# Shaping a minibinder for a Reelin domain-containing protein

Our target was a Reelin domain-containing protein from Methylococcales.

Target sequence: MKPTHFIMLALLLTANVCWAYGGGGGGTKACSKPKFGNFAPDPKTEAQAGSEFSFMASKNTYPNTIKVALKGQPVELKVTDKNEAGFLVSGVVPQNLKGSFARVAISAESQGNCSGSDGWLLKIAP

Starting minibinder: NSMLAFQIRQAFNVVKGMGKISLFKPFILMLRQVAKQVEVSEEKREQLYDLVKEMMNLYNQMKEVEKELSEDDYNDFANFMKQKVDKFAVVIQ

Co-folded model of the target and the binder:
């Protein structure tokens, strides 16, 4: 093992001791954050550039606040109200990302001025 | 908790400088332990847990494809991790 690995491990161990003196604040009431799921394509499935990706956003999400970026590149979305199931959100994988791995980064706001984020990794075919 | 935030940023810089995805796992686990023990509000603690979860989820996915990653893919991963570390540090300050 390289000497730098030992130094890094030692620094991490000593940092634990400093936690005992940290200051704390009082709690506030939690809000209902937007939730995301049903990511498609599955992370293990290779996606084609120009193909569609999709996910579900929970019903408490403000649909006009949903934003998605792939590898930092904003993507236009189609948002479909699925009533009790929430919102079906879809977009197109940009052509310039072929041959790369791209995280689909999701953010949105919900009732009570909550915000949340999520995402998954796409393997994009050459 | 300025001292702890500084130490976390320095530890991140060391891990990033080694250039190996596998070294991020013990670093993320250390952040999870910090999130459990630091004295912050329950709202802030939940933010810390969410940041750690996002980091670990991406780590696990990147680790599965580690041998297929380009240098650009590694840099994107490292940039994502830096953004999460910076937010983590701000919350505990």
């Amino acid at each position: 093992m390289k000497p730098t690995h030992f130094i890094m491990l030692a620094l991490l161990l000593t940092a634990n001791v400093c936690w005992a003196y940290g200051g704390g604040g009082g709690g506030t009431k939690a809000c209902s954050k937007p939730k995301f799921g049903n990511f498609a394509p599955d992370p293990k499935t290779e996606a084609q550039a120009g193909s569609e990706f999709s996910f579900m956003a929970s019903k408490n999400t403000y649909p006009n606040t949903i934003k998605v970026a792939l590898k930092g590149q904003p993507v236009e979305l189609k948002v479909t109200d699925k009533n009790e199931a929430g919102f079906l959100v879809s977009g197109v994988v940009p052509q310039n990302l072929k041959g790369s791995f791209a995280r689909v980064a999701i953010s949105a706001e919900s009732q009570g001025n909550c915000s949340g984020s999520d995402g998954w990794l796409l393997k994009i075919a050459p | 908790n300025s001292m702890l935030a500084f130490q976390i940023r320095q530890a991140f810089n060391v891990v990033k400088g080694m250039g190996k995805i596998s070294l991020f796992k013990p670093f993320i686990l250390m952040l999870r332990q910090v999130a459990k023990q630091v004295e912050v509000s329950e709202e802030k603690r939940e933010q810390l847990y969410d940041l750690v979860k996002e980091m670990m989820n991406l780590y696990n996915q990147m680790k599965e494809v580690e041998k297929e990653l380009s240098e650009d893919d590694y840099n994107d991963f490292a940039n994502f991790m830096k953004q999460k570390v910076d937010k983590f540090a701000v919350v505990i300050q």

Every structure and outcome here came from comparing computer predictions, and none was measured.

## 1. Leu4Ile and Asp73Gln

With Leu4Ile and Asp73Gln, predicted engagement of the target waned sharply. In the starting binder, Leu4 on helix 1 lay against target Trp19, while Asp73 on helix 4 formed a salt bridge with target Lys71 and touched target Phe101. The variant could not be placed reliably, so we could not tell which mutation mattered. The starting design remained the running best.

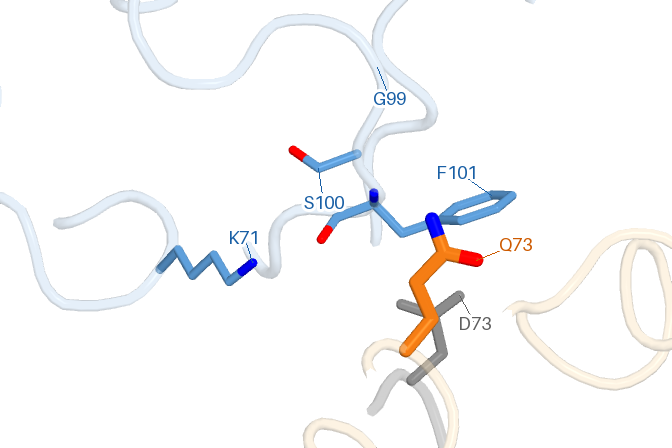
Asp73Gln near target Lys71 and Phe101, with the old side chain gray, the new one orange and the target's residues blue. In every panel, a dashed line is a polar contact in that particular model; the text goes by what most predictions agree on, which may be fewer bonds.

## 2. Glu43Trp and Glu68Asn

Relative to the running best, Glu43Trp and Glu68Asn made the modelled interaction much weaker. Both sat on helix 3. Trp43 found a new contact with target Lys29, and the binder shifted. Asn68 still touched target Phe101, but a neutral amide could not keep the salt bridge to target Lys123, a plausible source of the loss. Neither mutation was kept.

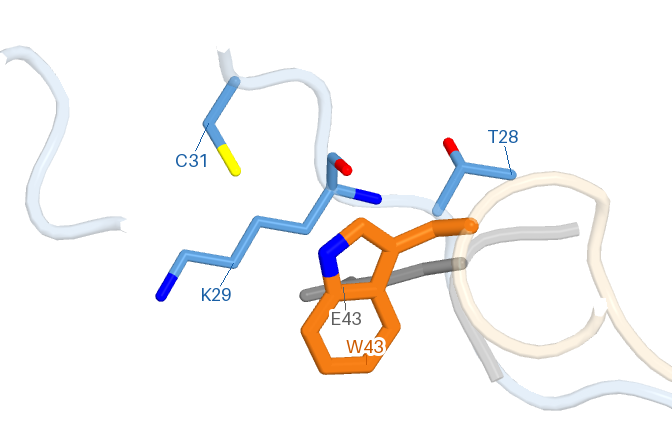
Glu43Trp beside target Thr28, Lys29 and Cys31.

## 3. Glu39Ile

With Glu39Ile, predicted binding held. This binder loop residue had rested against target Gly23, whereas isoleucine found no lasting partner. The binder moved, and its Leu58 picked up target Leu121. The glycine contact was apparently dispensable or compensated for, and the running best stood.

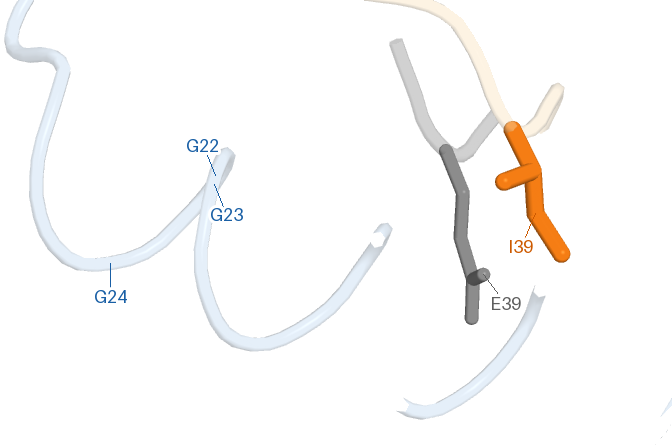
Glu39Ile beside target Gly22, Gly23 and Gly24.

## 4. Glu64Tyr

The Glu64Tyr variant was predicted to engage the target less strongly than the running best did. Glu64, on helix 3, had only grazed target Lys44. Tyrosine made no stable contact, and the binder shifted. Perhaps even a loose attraction between opposite charges had helped position the helix. The glutamate stayed.

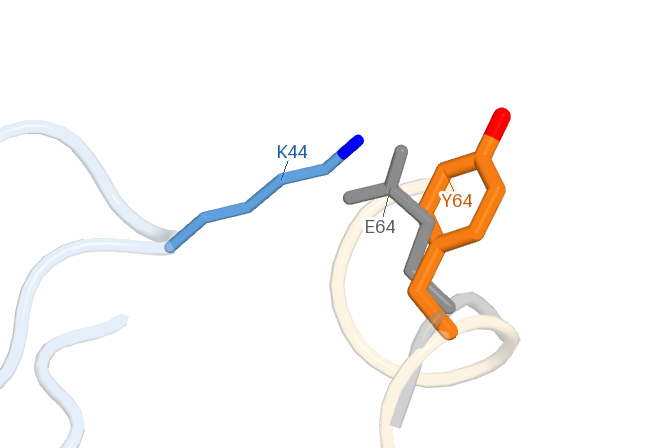
Glu64Tyr near target Lys44.

## 5. Gln33Glu and Val65Leu

The expected effect of Gln33Glu and Val65Leu on affinity was strongly detrimental. Binder position 33, on helix 2, had no regular partner before or after. On helix 3, Leu65 leaned on target Phe101 just as valine had. The binder changed position, but these contacts did not explain so large a loss. Both mutations were dropped.

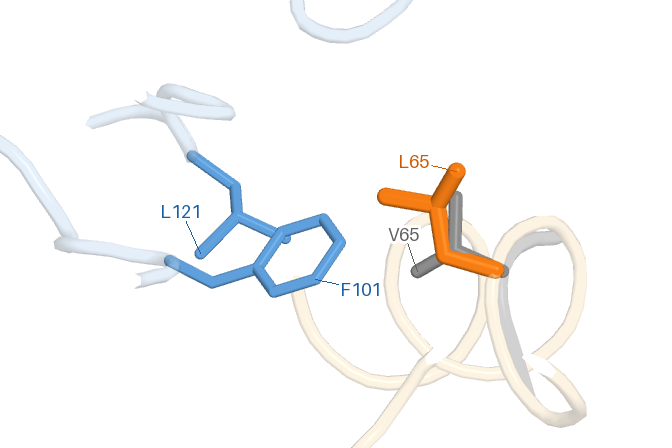
Val65Leu beside target Phe101 and Leu121.

## 6. Gln47Glu and Val65Tyr

With Gln47Glu and Val65Tyr, predicted engagement intensified. Consider how far the tyrosine reached. Valine had touched only target Phe101, but Tyr65 also lay against target Leu121 and Lys123 and hydrogen-bonded to the backbone of target Pro43. A broad ring tipped with a hydroxyl seemed well matched to this partly hydrophobic, partly polar spot.

Elsewhere on helix 3, Leu58 gained target Leu121 and Glu68 slipped off target Phe101. Glu47 merely brushed target Lys33, although its contribution could not be separated from the tyrosine's. Both mutations went forward in the new running best.

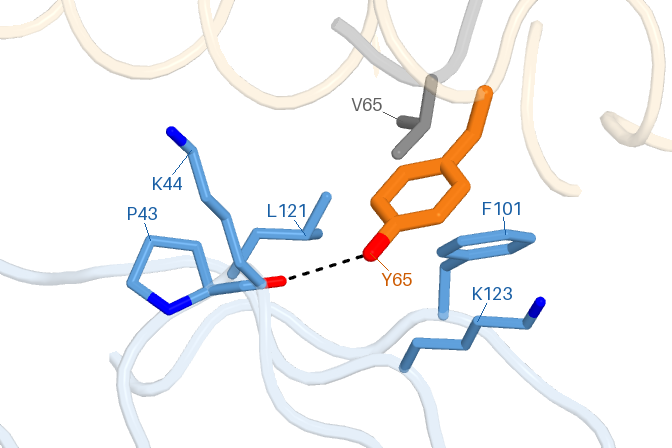
Val65Tyr among target Pro43, Phe101, Leu121 and Lys123.

## 7. Gln37Ile and Gln61Val

Gln37Ile and Gln61Val made the computed interaction far weaker than that of the running best. Gln37, on helix 2, had scarcely reached target Val17. Gln61, on helix 3, had nestled against target Pro43, Trp120 and Leu121, hydrogen-bonding to the Leu121 backbone. Valine's side chain offers no such bond, making it a reasonable suspect, but no dependable complex emerged to check. The pair was discarded.

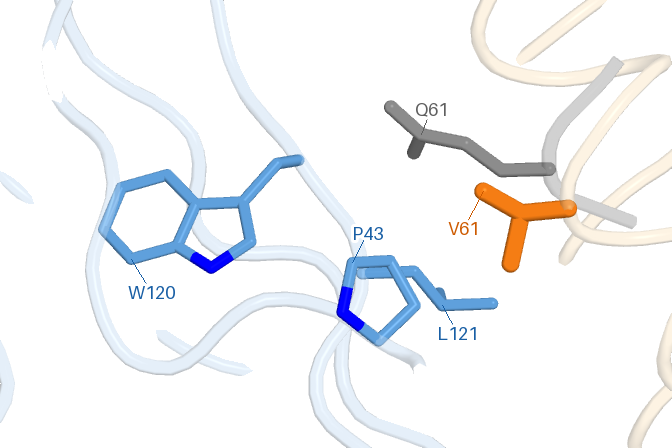
Gln61Val near target Pro43, Trp120 and Leu121.

## 8. Gln7Ile and Glu54Tyr

With Gln7Ile and Glu54Tyr, predicted binding worsened greatly. Gln7, on helix 1, had only skimmed target Asn16, while Glu54, on helix 3, had hydrogen-bonded to target Ser117. A bulky ring may have fitted that polar site poorly, though the variant's placement was too uncertain to say. Neither mutation was retained.

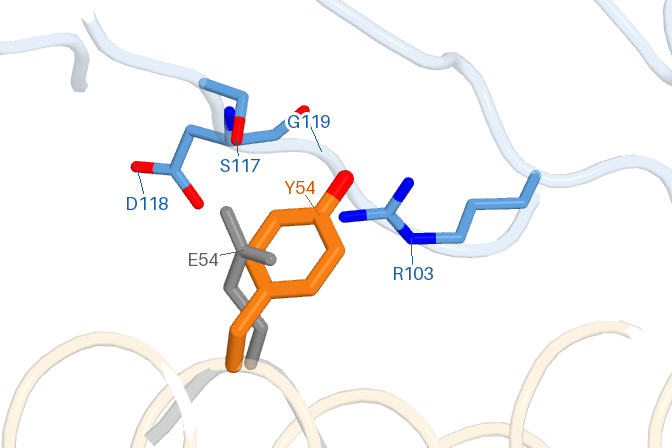
Glu54Tyr near target Arg103, Ser117 and Asp118, with the variant laid onto the earlier design's pose.

## 9. Ile21Leu

The Ile21Leu variant was predicted to engage the target more strongly than the running best did. Yet this helix 2 position made no consistent target contact with either side chain. The differences lay elsewhere: binder Glu54 gained a salt bridge to target Arg103, binder Glu68 and Asp76 settled against target Phe101 and Lys71 respectively, and binder Gln61 left target Trp120. Leucine generally suits helices better than isoleucine, so an indirect structural effect was plausible. This design became the running best.

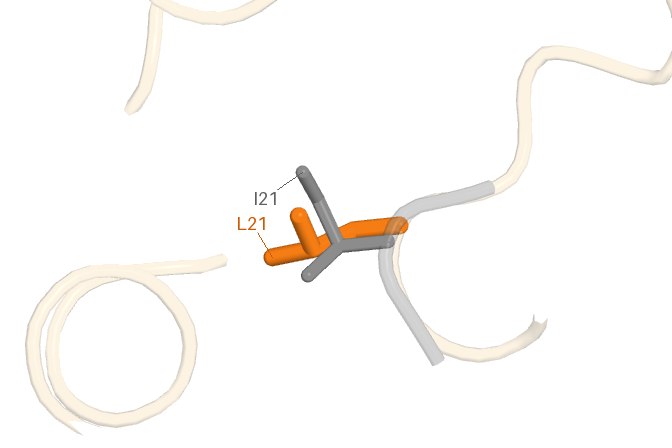
Ile21Leu, with no target residue close enough to be drawn.

## 10. Asp50Glu and Asp76Asn

For Asp50Glu and Asp76Asn, the expected effect on affinity was detrimental. Asp50 on helix 3 had formed a salt bridge with target Lys33, and Asp76 on helix 4 another with target Lys71. Both faded to glancing contacts, and a new hydrogen bond from binder Glu54 to the backbone of target Asp118 apparently did not compensate. Notice that Glu50 kept its charge and still lost its bridge, suggesting that length mattered too. Both aspartates stayed.

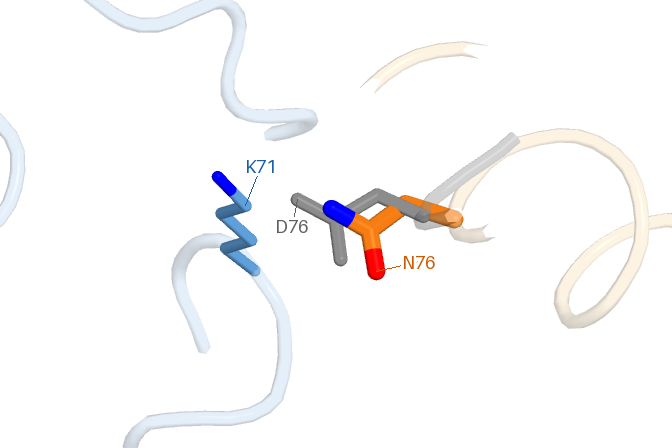
Asp76Asn beside target Lys71.

## 11. Leu69Asn

With Leu69Asn, modelled engagement waned steeply. Leu69, in the binder loop between helices 3 and 4, had rested on target Phe101, and the variant had no convincing bound position. A small polar amide was probably a poor substitute for hydrocarbon against that aromatic ring. The mutation was rejected.

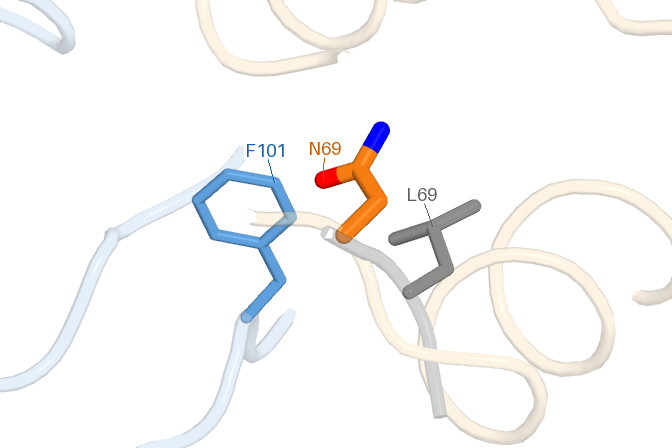
Leu69Asn near target Phe101.

## 12. Gln7Leu and Phe80Glu

Compared with the running best, Gln7Leu and Phe80Glu made the predicted interaction much weaker. Locally, things looked attractive: binder Leu7 reached target Leu12, and Glu80 on helix 4 kept phenylalanine's contact with target Arg103 while adding a salt bridge. But binder Glu54 lost its own bridge to that arginine, and binder Leu58 and Gln61 let go of target Leu121 and Pro43 respectively. The glutamates may have competed, though neither mutation was tested alone. Both were set aside.

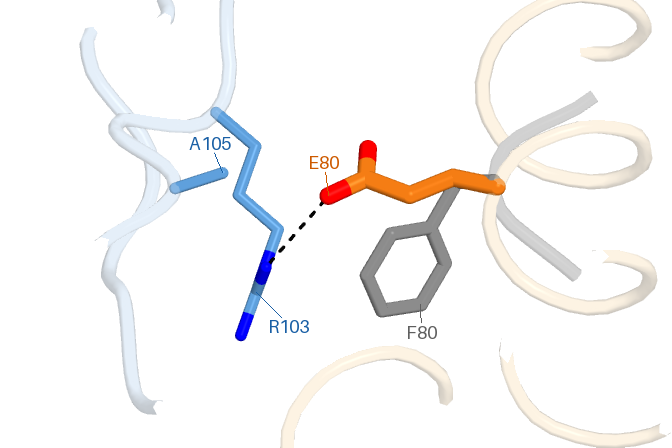
Phe80Glu beside target Arg103 and Ala105.

## 13. Leu58Ile and Leu69Met

With Leu58Ile and Leu69Met, computed binding worsened. On helix 3, Ile58 still touched target Arg103 but traded target Leu121 for Trp120. In the binder loop, Met69 lost hold of target Phe101. Binder Asp73 did gain a hydrogen bond to the Phe101 backbone, and binder Lys84 no longer sat near the like charge of Arg103. Since both replacements were hydrophobic, shape seemed to matter at one position or both. The leucines remained.

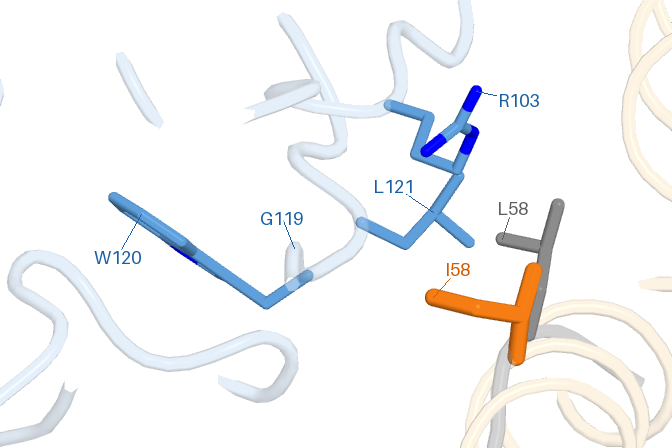
Leu58Ile among target Arg103, Trp120 and Leu121.

## 14. Gln61Glu and Lys84Met

The variant with Gln61Glu and Lys84Met was predicted to engage the target about as strongly as the running best did. Binder Glu61, similar in shape to glutamine, kept target Pro43 and Leu121, including a backbone hydrogen bond, and added Trp120. Met84, on helix 4, removed a positive charge near target Arg103 but found no partner. Together they brought no clear gain and were not adopted.

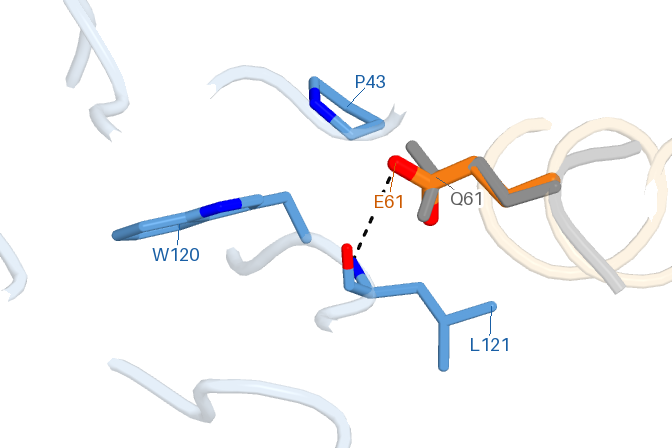
Gln61Glu beside target Pro43, Trp120 and Leu121.

## 15. Gln37Glu and Glu42Asp

From Gln37Glu and Glu42Asp, essentially no effect on affinity was expected. Binder position 37 gave up a faint contact with target Trp19, and position 42, on helix 3, had no settled contact either way. Both seemed peripheral, and the running best was unchanged.

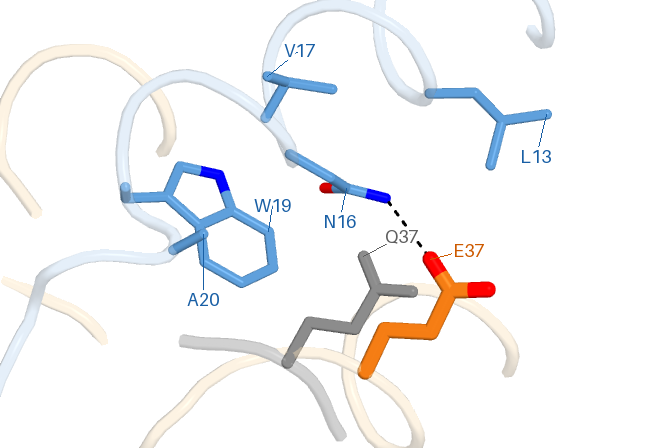
Gln37Glu near target Asn16, Val17 and Trp19.

## 16. Glu68Lys

With Glu68Lys, predicted engagement fell off sharply. The new binder lysine still touched target Phe101, but the salt bridge to target Lys123 became a meeting of positive charges. The binder shifted, its Val15 and Pro26 reaching target Met8 and His5, while its Asp50, Glu54 and Asp76 lost interactions with target Lys33, Ser117 and Lys71 respectively. Local repulsion probably unsettled the wider interface. Glu68 stayed.

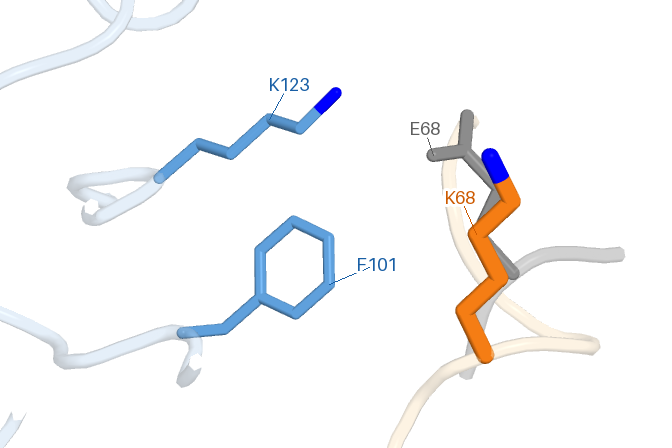
Glu68Lys beside target Phe101 and Lys123.

## 17. Glu42Met

Glu42Met made the modelled interaction neither appreciably stronger nor weaker than that of the running best. Neither side chain engaged the target steadily from this end of helix 3, which probably explained the tolerance. Binder Asp76 lost its packing against target Lys71 at no evident cost. The mutation was not carried forward.

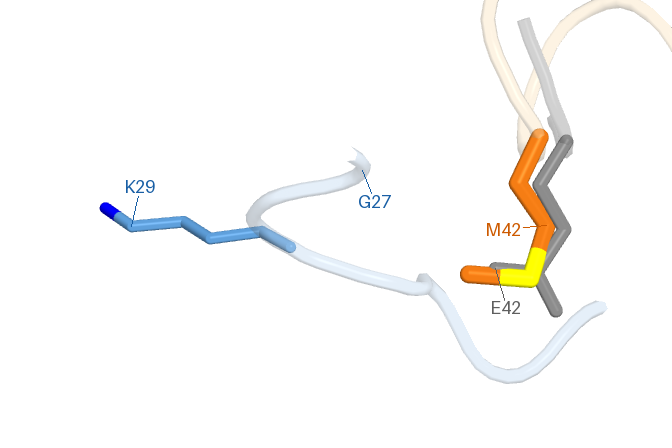
Glu42Met near target Gly27 and Lys29.

## 18. Glu54Trp

With Glu54Trp, predicted binding worsened severely. Binder Glu54 had made a salt bridge to target Arg103 and a hydrogen bond to target Ser117, and with tryptophan no trustworthy arrangement emerged. This single mutation echoed the design containing Glu54Tyr, suggesting that the site suited a carboxylate better than a large, uncharged ring. The running best stood.

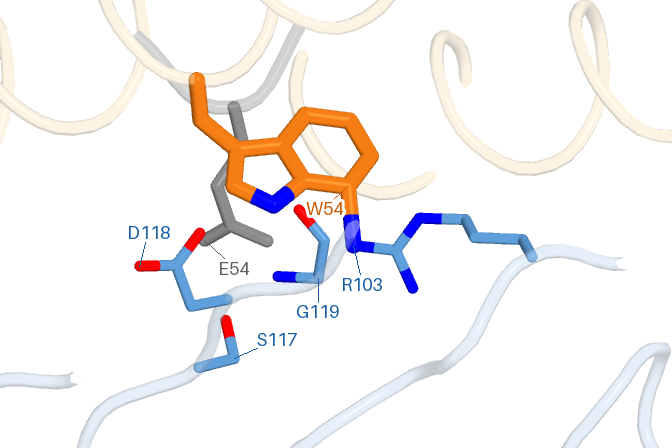
Glu54Trp near target Arg103, Ser117 and Asp118.

## What this target wants from a binder

The best overall was design 9, which carried Ile21Leu, Gln47Glu and Val65Tyr. It was predicted to bind far better than the starting design, with a confidently modelled interface.

Final sequence: NSMLAFQIRQAFNVVKGMGKLSLFKPFILMLRQVAKQVEVSEEKREELYDLVKEMMNLYNQMKEYEKELSEDDYNDFANFMKQKVDKFAVVIQ

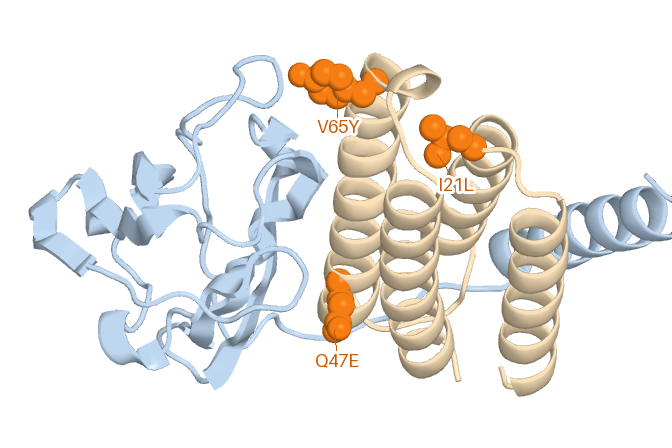
The whole final complex, with the target pale blue, the binder pale orange and the side chains from Ile21Leu, Gln47Glu and Val65Tyr as orange spheres.

So what did the predictions favor? Binder helix 3 carried most of the interface, helped by the following loop and helix 4. Around target Phe101 and Leu121, they favored hydrophobic side chains, namely binder Leu58, Met62 and Leu69, with Asp73 also touching Phe101. They favored side chains that both packed and hydrogen-bonded to the target backbone: tyrosine at binder position 65, and glutamine or perhaps glutamate at 61.

Around that core, acids met the target's positive charges. Binder Asp50 paired with target Lys33, Glu54 with Arg103, Glu68 with Lys123 and Asp76 with Lys71, while binder Phe80 lay against Arg103. Away from the interface, leucine was preferred at binder position 21, and changes at 39 and 42 mattered little.

The clearest things to avoid in the binder, each predicted from a single mutation, were tryptophan at 54, tyrosine at 64, lysine at 68 and asparagine at 69. Paired mutations cast less certain doubt on valine at 61, leucine at 65, glutamate at 80 and even conservative swaps at 50, 58 and 76. Above all, the predictions favored adding contacts while keeping the hydrophobic core and those surrounding salt bridges in place.